The target is a Barstar (barnase inhibitor) domain-containing protein from Intrasporangiaceae.

Target sequence: MIRVLGPEVSIADVVREAQRHGGEVSVVPAGSTKAESIDLFAEVLDFPDWFGRNLDALADCLHDYAEEPHEDGLTRHLVWDGVAQLRREHPDGYEDITSVLEEVTADHDTFVVTVLDR

Starting nanobody, numbered sequentially along the chain: QVQLQESGGGLVQPGSSLRLSCAASGFTFEVHNMAWVRQAPGKGPEWVSSILNVANIPWYATSVKGRFSISRDNPSKTLYLQMNSLRPEDSAVYYCARAIGVGSSARIKYRGQGTQVTVSS

Predicted starting complex, target first:
């Protein structure tokens, strides 16, 4: 399950809230296109050099990211920030990526996603 | 290739200030969280401070809050740590690091060679 928050929400407040519940917080900026956005996930989350740069590869690498060892009871929170331009100009790409994010969160109850629609 | 080069360390007296710099290359600096980690002889690494890739939001370990200030300059791909009111227990090798996440739970994927800070009377 992912949550989508509007532009009025401070990213600092989102990050602080996520850290109060424990665990790791990472912020990935959205790109202006689907391809650029996929590349930004790979860059920020340090995906392997052989990353295929497509939705199936994104899903595979996010599953691996969500499965990496961490302390019991802690969450891994990913903030996808700045999606408004992508959603407006490339709505199919936005939906494709959010569908991957929802899939990974459904499979990993300690992996949490917040989307900042700004 | 990710490269991180720290500088600015030295031998100083208690109460002194130092400013550490870290020159980064080989990656898109502005999209990564950055951190300072220190390691004293015979001890494990200790997270000192992080700075978020978005809005440059800083985080500090309790032991340094109010005395240290982290900053970054994305155009010059440089990370800084201003250390004020230095104490003997701050003596360590300080490493600039590229991190996933923020705070003490952040994962350090890459770090530099380090710069020595020694605080001694």

Every structure and change in binding described here is predicted rather than measured.

## Round 1: Y110M

What happens when Y110M replaces a tyrosine in the binder's CDR3?

Predicted binding is about the same, so the starting design remains the current lead. The tyrosine only grazes target D46, and methionine makes no lasting contact, so little seems to be lost.

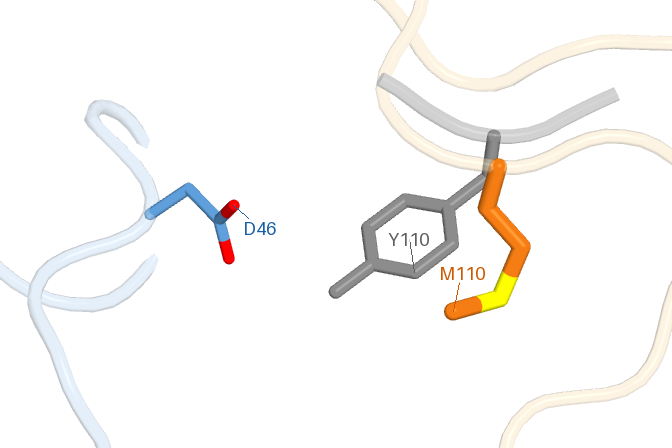
Y110M near target D46, with the old side chain gray, the new one orange and the target blue. In every panel, a dashed line is a polar contact in that particular model; the text counts only contacts that most of the models share.

## Round 2: R98K

How does R98K, which keeps a positive charge in CDR3, fare?

It underperforms in silico and is dropped. Arginine forms a salt bridge with target D46 that lysine fails to reproduce, and binder H32 loses its hydrogen bond to target E43. Arginine's longer reach and forked tip probably matter alongside its charge.

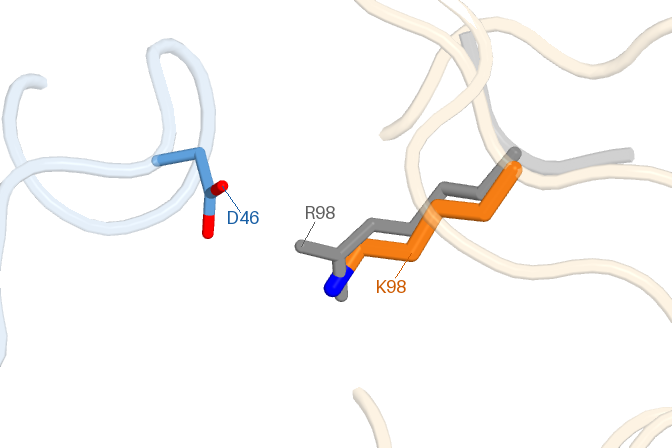
R98K beside target D46.

## Round 3: R98Y

What does an aromatic ring at the same position, R98Y, do?

It is predicted to diminish binding and is not kept. Tyrosine merely brushes target D46, and the hydrogen bond from binder H32 to target E43 again disappears. A neutral ring cannot supply the salt bridge, which likely explains the loss.

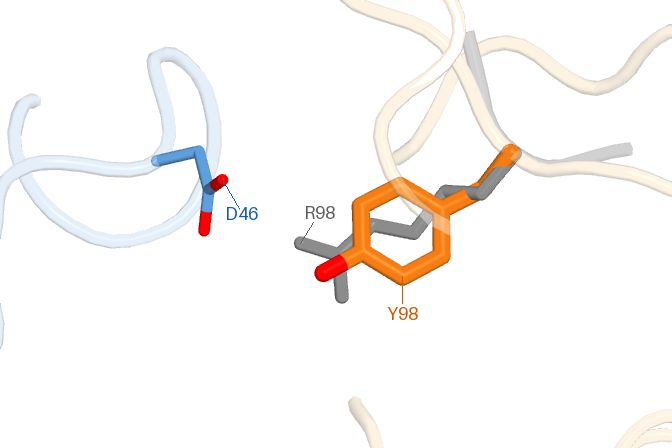
R98Y beside target D46.

## Round 4: N53W

In CDR2, what follows from the larger side chain of N53W?

The design comes out far behind in the prediction. Tryptophan keeps a hydrogen bond to the backbone of target V27 and adds packing against target V27, V28 and P29. These contacts do not explain the drop, though the bulky ring may be hard to accommodate.

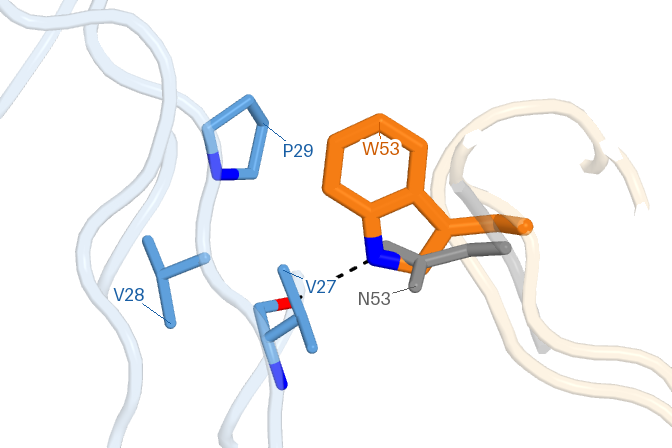
N53W with target V27, V28 and P29.

## Round 5: R107N and Y110N

How do two CDR3 asparagines, R107N and Y110N, compare with the current lead?

The variant is expected to be a weaker binder. Binder R107 forms salt bridges with target E24 and E68 and rests against target Y65, whereas asparagine hardly reaches the glutamates. Binder position 110 loses its faint contact with target D46, and binder H32 its hydrogen bond to target E43. The salt bridges are the likeliest cost, but neither substitution is tested alone.

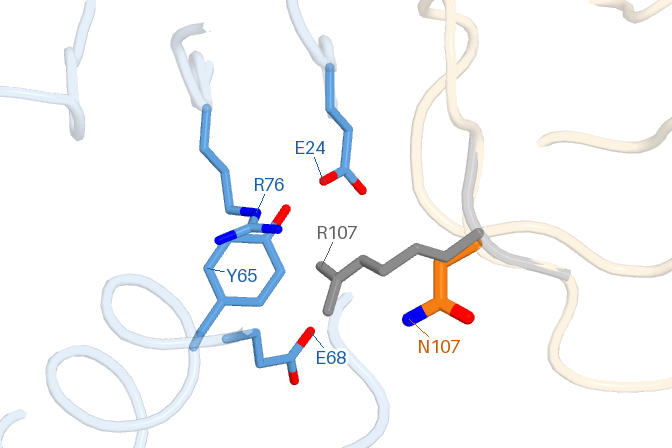
R107N among target E24, Y65, E68 and R76.

## Round 6: A55E and I57L

What is the effect of pairing A55E with I57L in CDR2?

The pair is predicted to boost binding and gives the new current lead. Where alanine scarcely meets target I11, glutamate lies against it and forms a salt bridge with target R118. Leucine contacts target A12 just as isoleucine does. The new contacts suggest that binder E55 contributes, although this round cannot divide the credit.

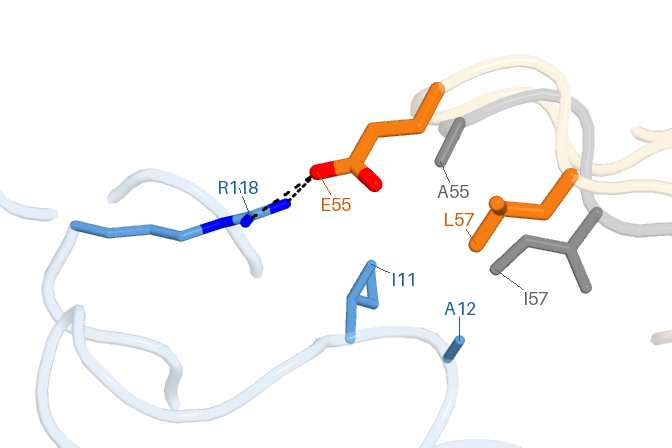
A55E and I57L with target I11, A12 and R118.

## Round 7: T28N

What comes of T28N, an exchange of polar residues in CDR1?

It finishes level in the prediction and is not adopted. Both residues sit against target E43 and hydrogen-bond to it through their backbone, which may explain the tolerance. Elsewhere, binder L57 gains contact with target I11, while binder H32 loses its hydrogen bond to target E43.

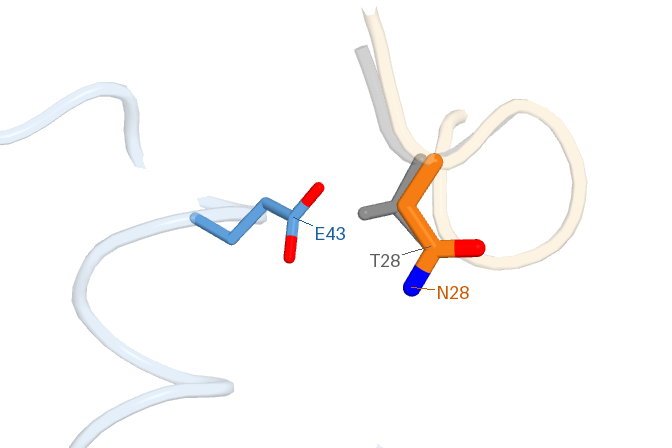
T28N beside target E43.

## Round 8: N53M

How does N53M, a flexible nonpolar substitution in CDR2, perform?

It underperforms in silico. Methionine touches target V27, P29 and V44 but gives up the hydrogen bond to the V27 backbone, and binder L52 shifts from target V27 to V15. Together with N53W, this suggests that a compact polar residue suits the site better than extra packing does.

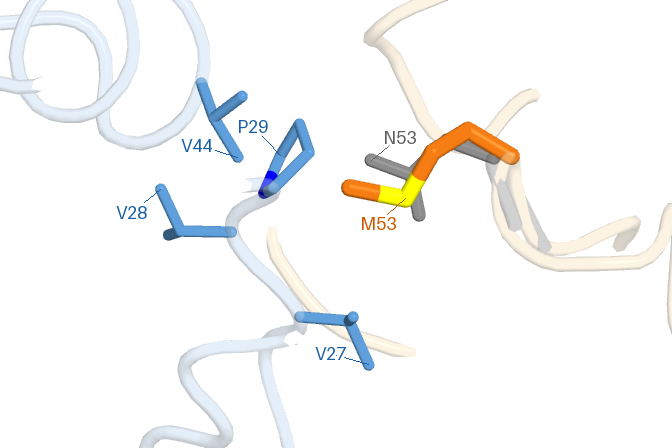
N53M with target V27, V28, P29 and V44.

## Round 9: R98T

What happens when R98T puts a short polar residue in CDR3?

The design comes out behind in the prediction. Threonine has no stable contact with the target, so the salt bridge to target D46 is gone. Binder T28 gains a hydrogen bond to target E43, and binder H32 switches to that residue's backbone, apparently without making up the difference.

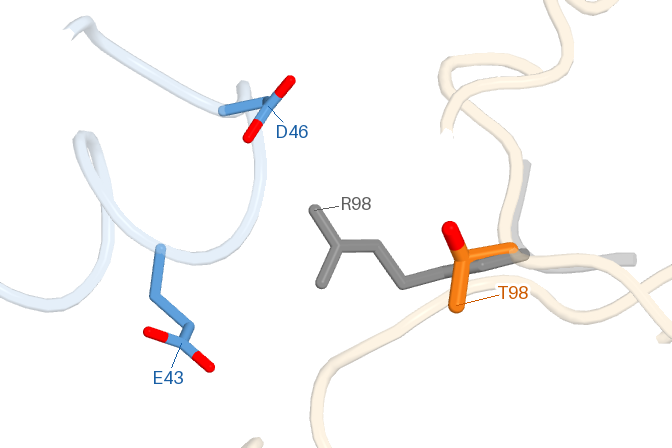
R98T with target E43 and D46.

## Round 10: V54N

How does V54N, which makes a CDR2 position polar, affect the design?

It is predicted to diminish binding. Valine nestles against target I11 and V27, and asparagine trades both contacts for a hydrogen bond to target D81. Covering that hydrophobic patch seems worth more than the added polar bond.

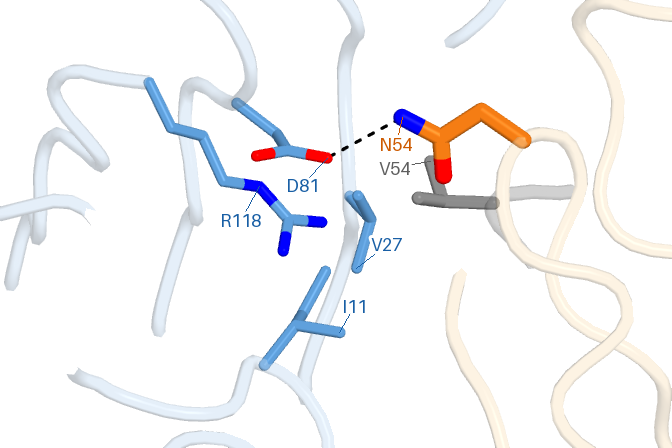
V54N with target I11, V27, D81 and R118.

## Round 11: T28I

What does a branched hydrophobic residue in CDR1, T28I, do?

It outperforms the current lead in silico and is carried forward. Isoleucine keeps the same backbone hydrogen bond and packing with target E43, so the contacts offer no clear explanation. It may fit the carbon portion of the glutamate side chain more closely than threonine or asparagine.

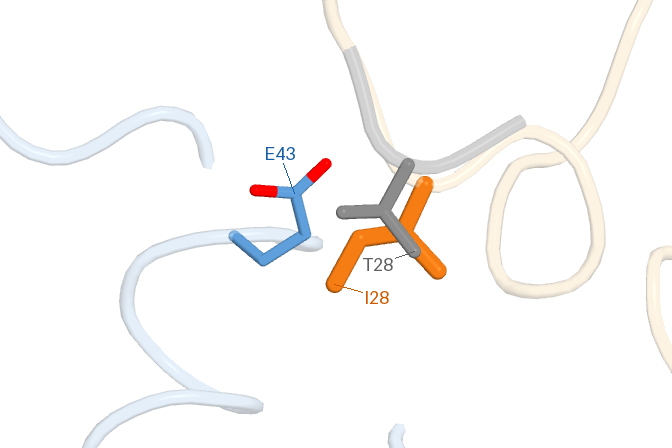
T28I beside target E43.

## Round 12: S104A and K109Q

What results from combining S104A and K109Q in CDR3?

Expected binding is essentially unchanged, and the current lead stands. Alanine loses a glancing contact with target Q19. Glutamine exchanges lysine's packing and salt bridge with target D46 for a hydrogen bond to the backbone of target V44. Binder I100 gains contact with target E24, while binder G101, V102 and Y110 lose hydrogen bonds to target S26, V25 and D46, respectively. The gains may offset the losses, or these contacts may matter little.

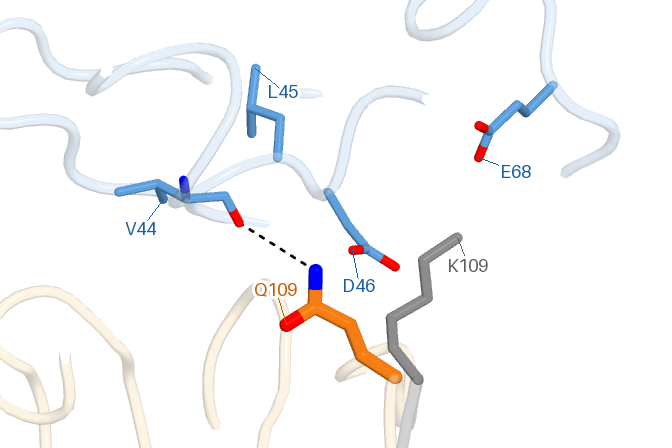
K109Q with target V44, L45, D46 and E68.

## Round 13: I28T and E55G

Where do I28T in CDR1 and E55G in CDR2 leave the design?

It is expected to be a much weaker binder. Threonine now only skims target E43, without the backbone hydrogen bond. Glycine loses both the packing against target I11 and the salt bridge to target R118, and binder Y110 no longer hydrogen-bonds to target D46. Both substitutions plausibly contribute, in unknown proportions.

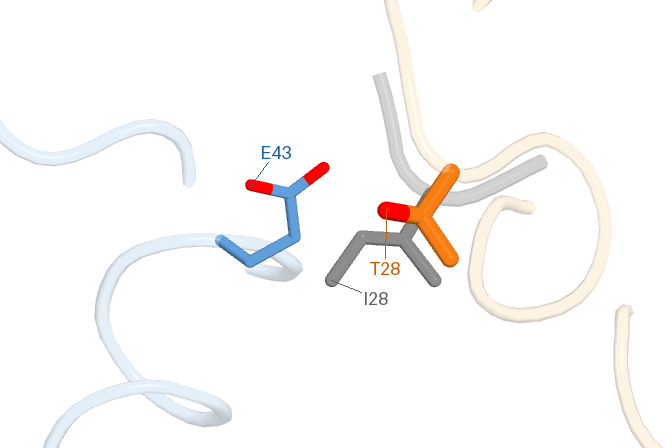
I28T beside target E43.

## Round 14: R107K and Y110N

How does the CDR3 combination of R107K and Y110N fare?

It comes out behind in the prediction. Lysine retains the salt bridge to target E68 but not the one to E24. In the current lead, binder Y110 lies against target D46 and hydrogen-bonds to it, and asparagine does neither. Either loss could be responsible.

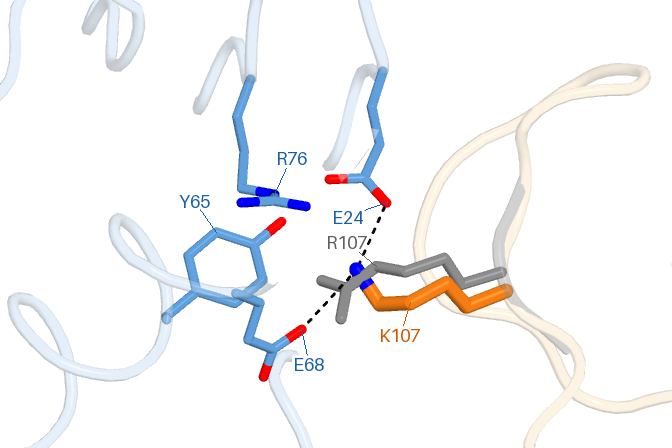
R107K among target E24, Y65, E68 and R76.

## Round 15: A99T

What follows when A99T enlarges a small CDR3 residue?

The design comes out ahead in the prediction and becomes the current lead. Neither residue makes sustained contact with the target, and binder G101, V102 and Y110 lose their hydrogen bonds to target S26, V25 and D46. The contacts do not account for the gain; an effect on loop shape is one possibility.

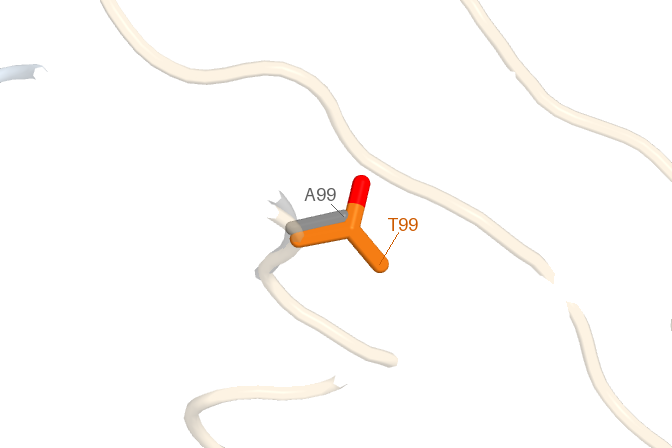
A99T, with no target residue near enough to draw.

## Round 16: I100V

What does shortening a CDR3 side chain by one carbon, I100V, do?

It underperforms in silico. Valine still meets target L45 and Y65 but no longer reaches target E24. Binder G101 and V102 regain their backbone hydrogen bonds, while binder H32 loses contact with target V44 and binder K109 its salt bridge to target D46. Isoleucine probably fills this site more completely.

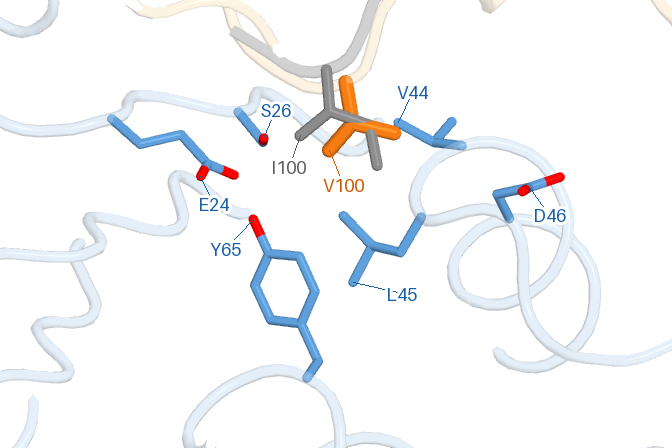
I100V with target E24, S26, V44, L45, D46 and Y65.

## Round 17: V31R

How does a positive charge in CDR1, V31R, change the result?

It is predicted to diminish binding. Valine fits against target P29, L40 and V44, whereas arginine lies along target L40 and E43 without forming a salt bridge. Binder I28 also loses its backbone hydrogen bond to target E43, and binder H32 its contact with target V44. The nonpolar patch appears to prefer a compact hydrophobic partner.

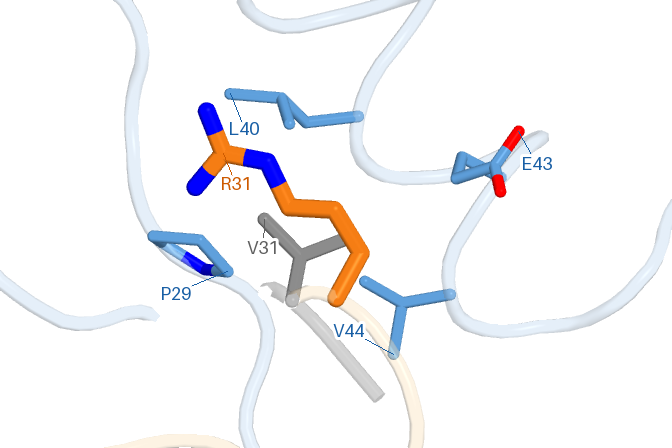
V31R with target P29, L40, E43 and V44.

## Round 18: E55L

What happens when E55L swaps a CDR2 charge for a hydrophobic side chain?

The variant is expected to be a weaker binder. Leucine preserves the packing against target I11, and binder L52 gains contact with target V15, but the salt bridge to target R118 is lost. This single substitution suggests that glutamate's charge matters beyond its packing.

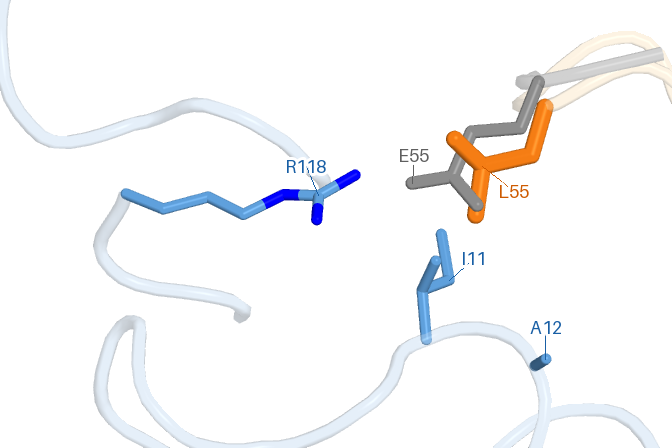
E55L with target I11, A12 and R118.

## Round 19: R98Y

How does R98Y in CDR3 behave when repeated on the current lead?

It underperforms in silico by a wide margin. Tyrosine again leaves only a marginal contact in place of the salt bridge to target D46. Binder G101 and V102 recover backbone hydrogen bonds to target S26 and V25, which apparently cannot compensate.

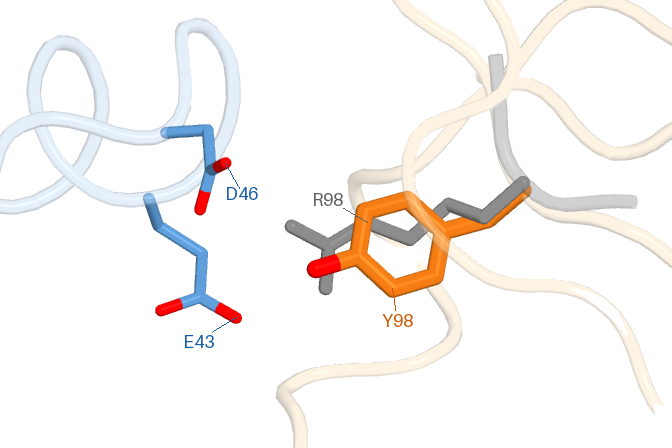
R98Y with target E43 and D46.

## The final design

The best design comes from round 15 and carries T28I, A55E, I57L and A99T. It comes out far ahead of the starting nanobody in the prediction, with a confidently modelled interface.

Final sequence: QVQLQESGGGLVQPGSSLRLSCAASGFIFEVHNMAWVRQAPGKGPEWVSSILNVENLPWYATSVKGRFSISRDNPSKTLYLQMNSLRPEDSAVYYCARTIGVGSSARIKYRGQGTQVTVSS

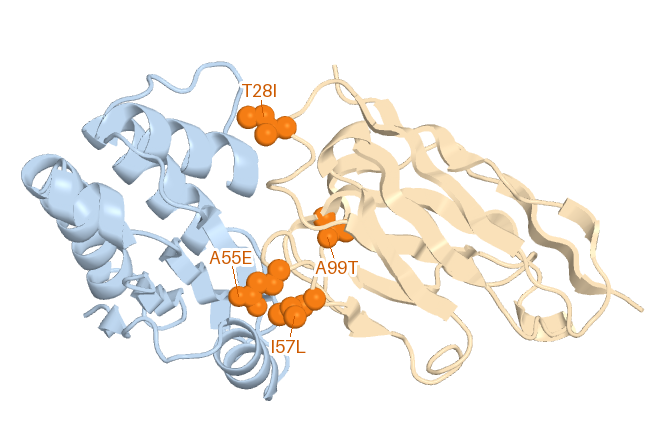
The final complex, with the target pale blue, the binder pale orange and the side chains that differ from the start as orange spheres.

## What this target wants from a binder

The predictions favor well-placed charges. Binder R98 pairs with target D46, and lysine, tyrosine and threonine all fall short there. Binder E55 pairs with target R118. Binder R107 spans target E24 and E68, though its replacements are tested only alongside Y110N.

They also favor fitted hydrophobic side chains: binder V31 against target P29, L40 and V44, binder V54 against target I11 and V27, and binder I100 against target E24, L45 and Y65. Isoleucine at binder position 28 and threonine at 99 are preferred for less evident reasons. Binder H32, L52, W59 and V102 contact the target too, but are never varied.

The modelled results argue against enlarging binder N53, whose small amide bonds to the backbone of target V27, against putting polar or charged residues on the nonpolar patches, and against shortening binder I100 or giving up the salt bridges of binder R98 and E55.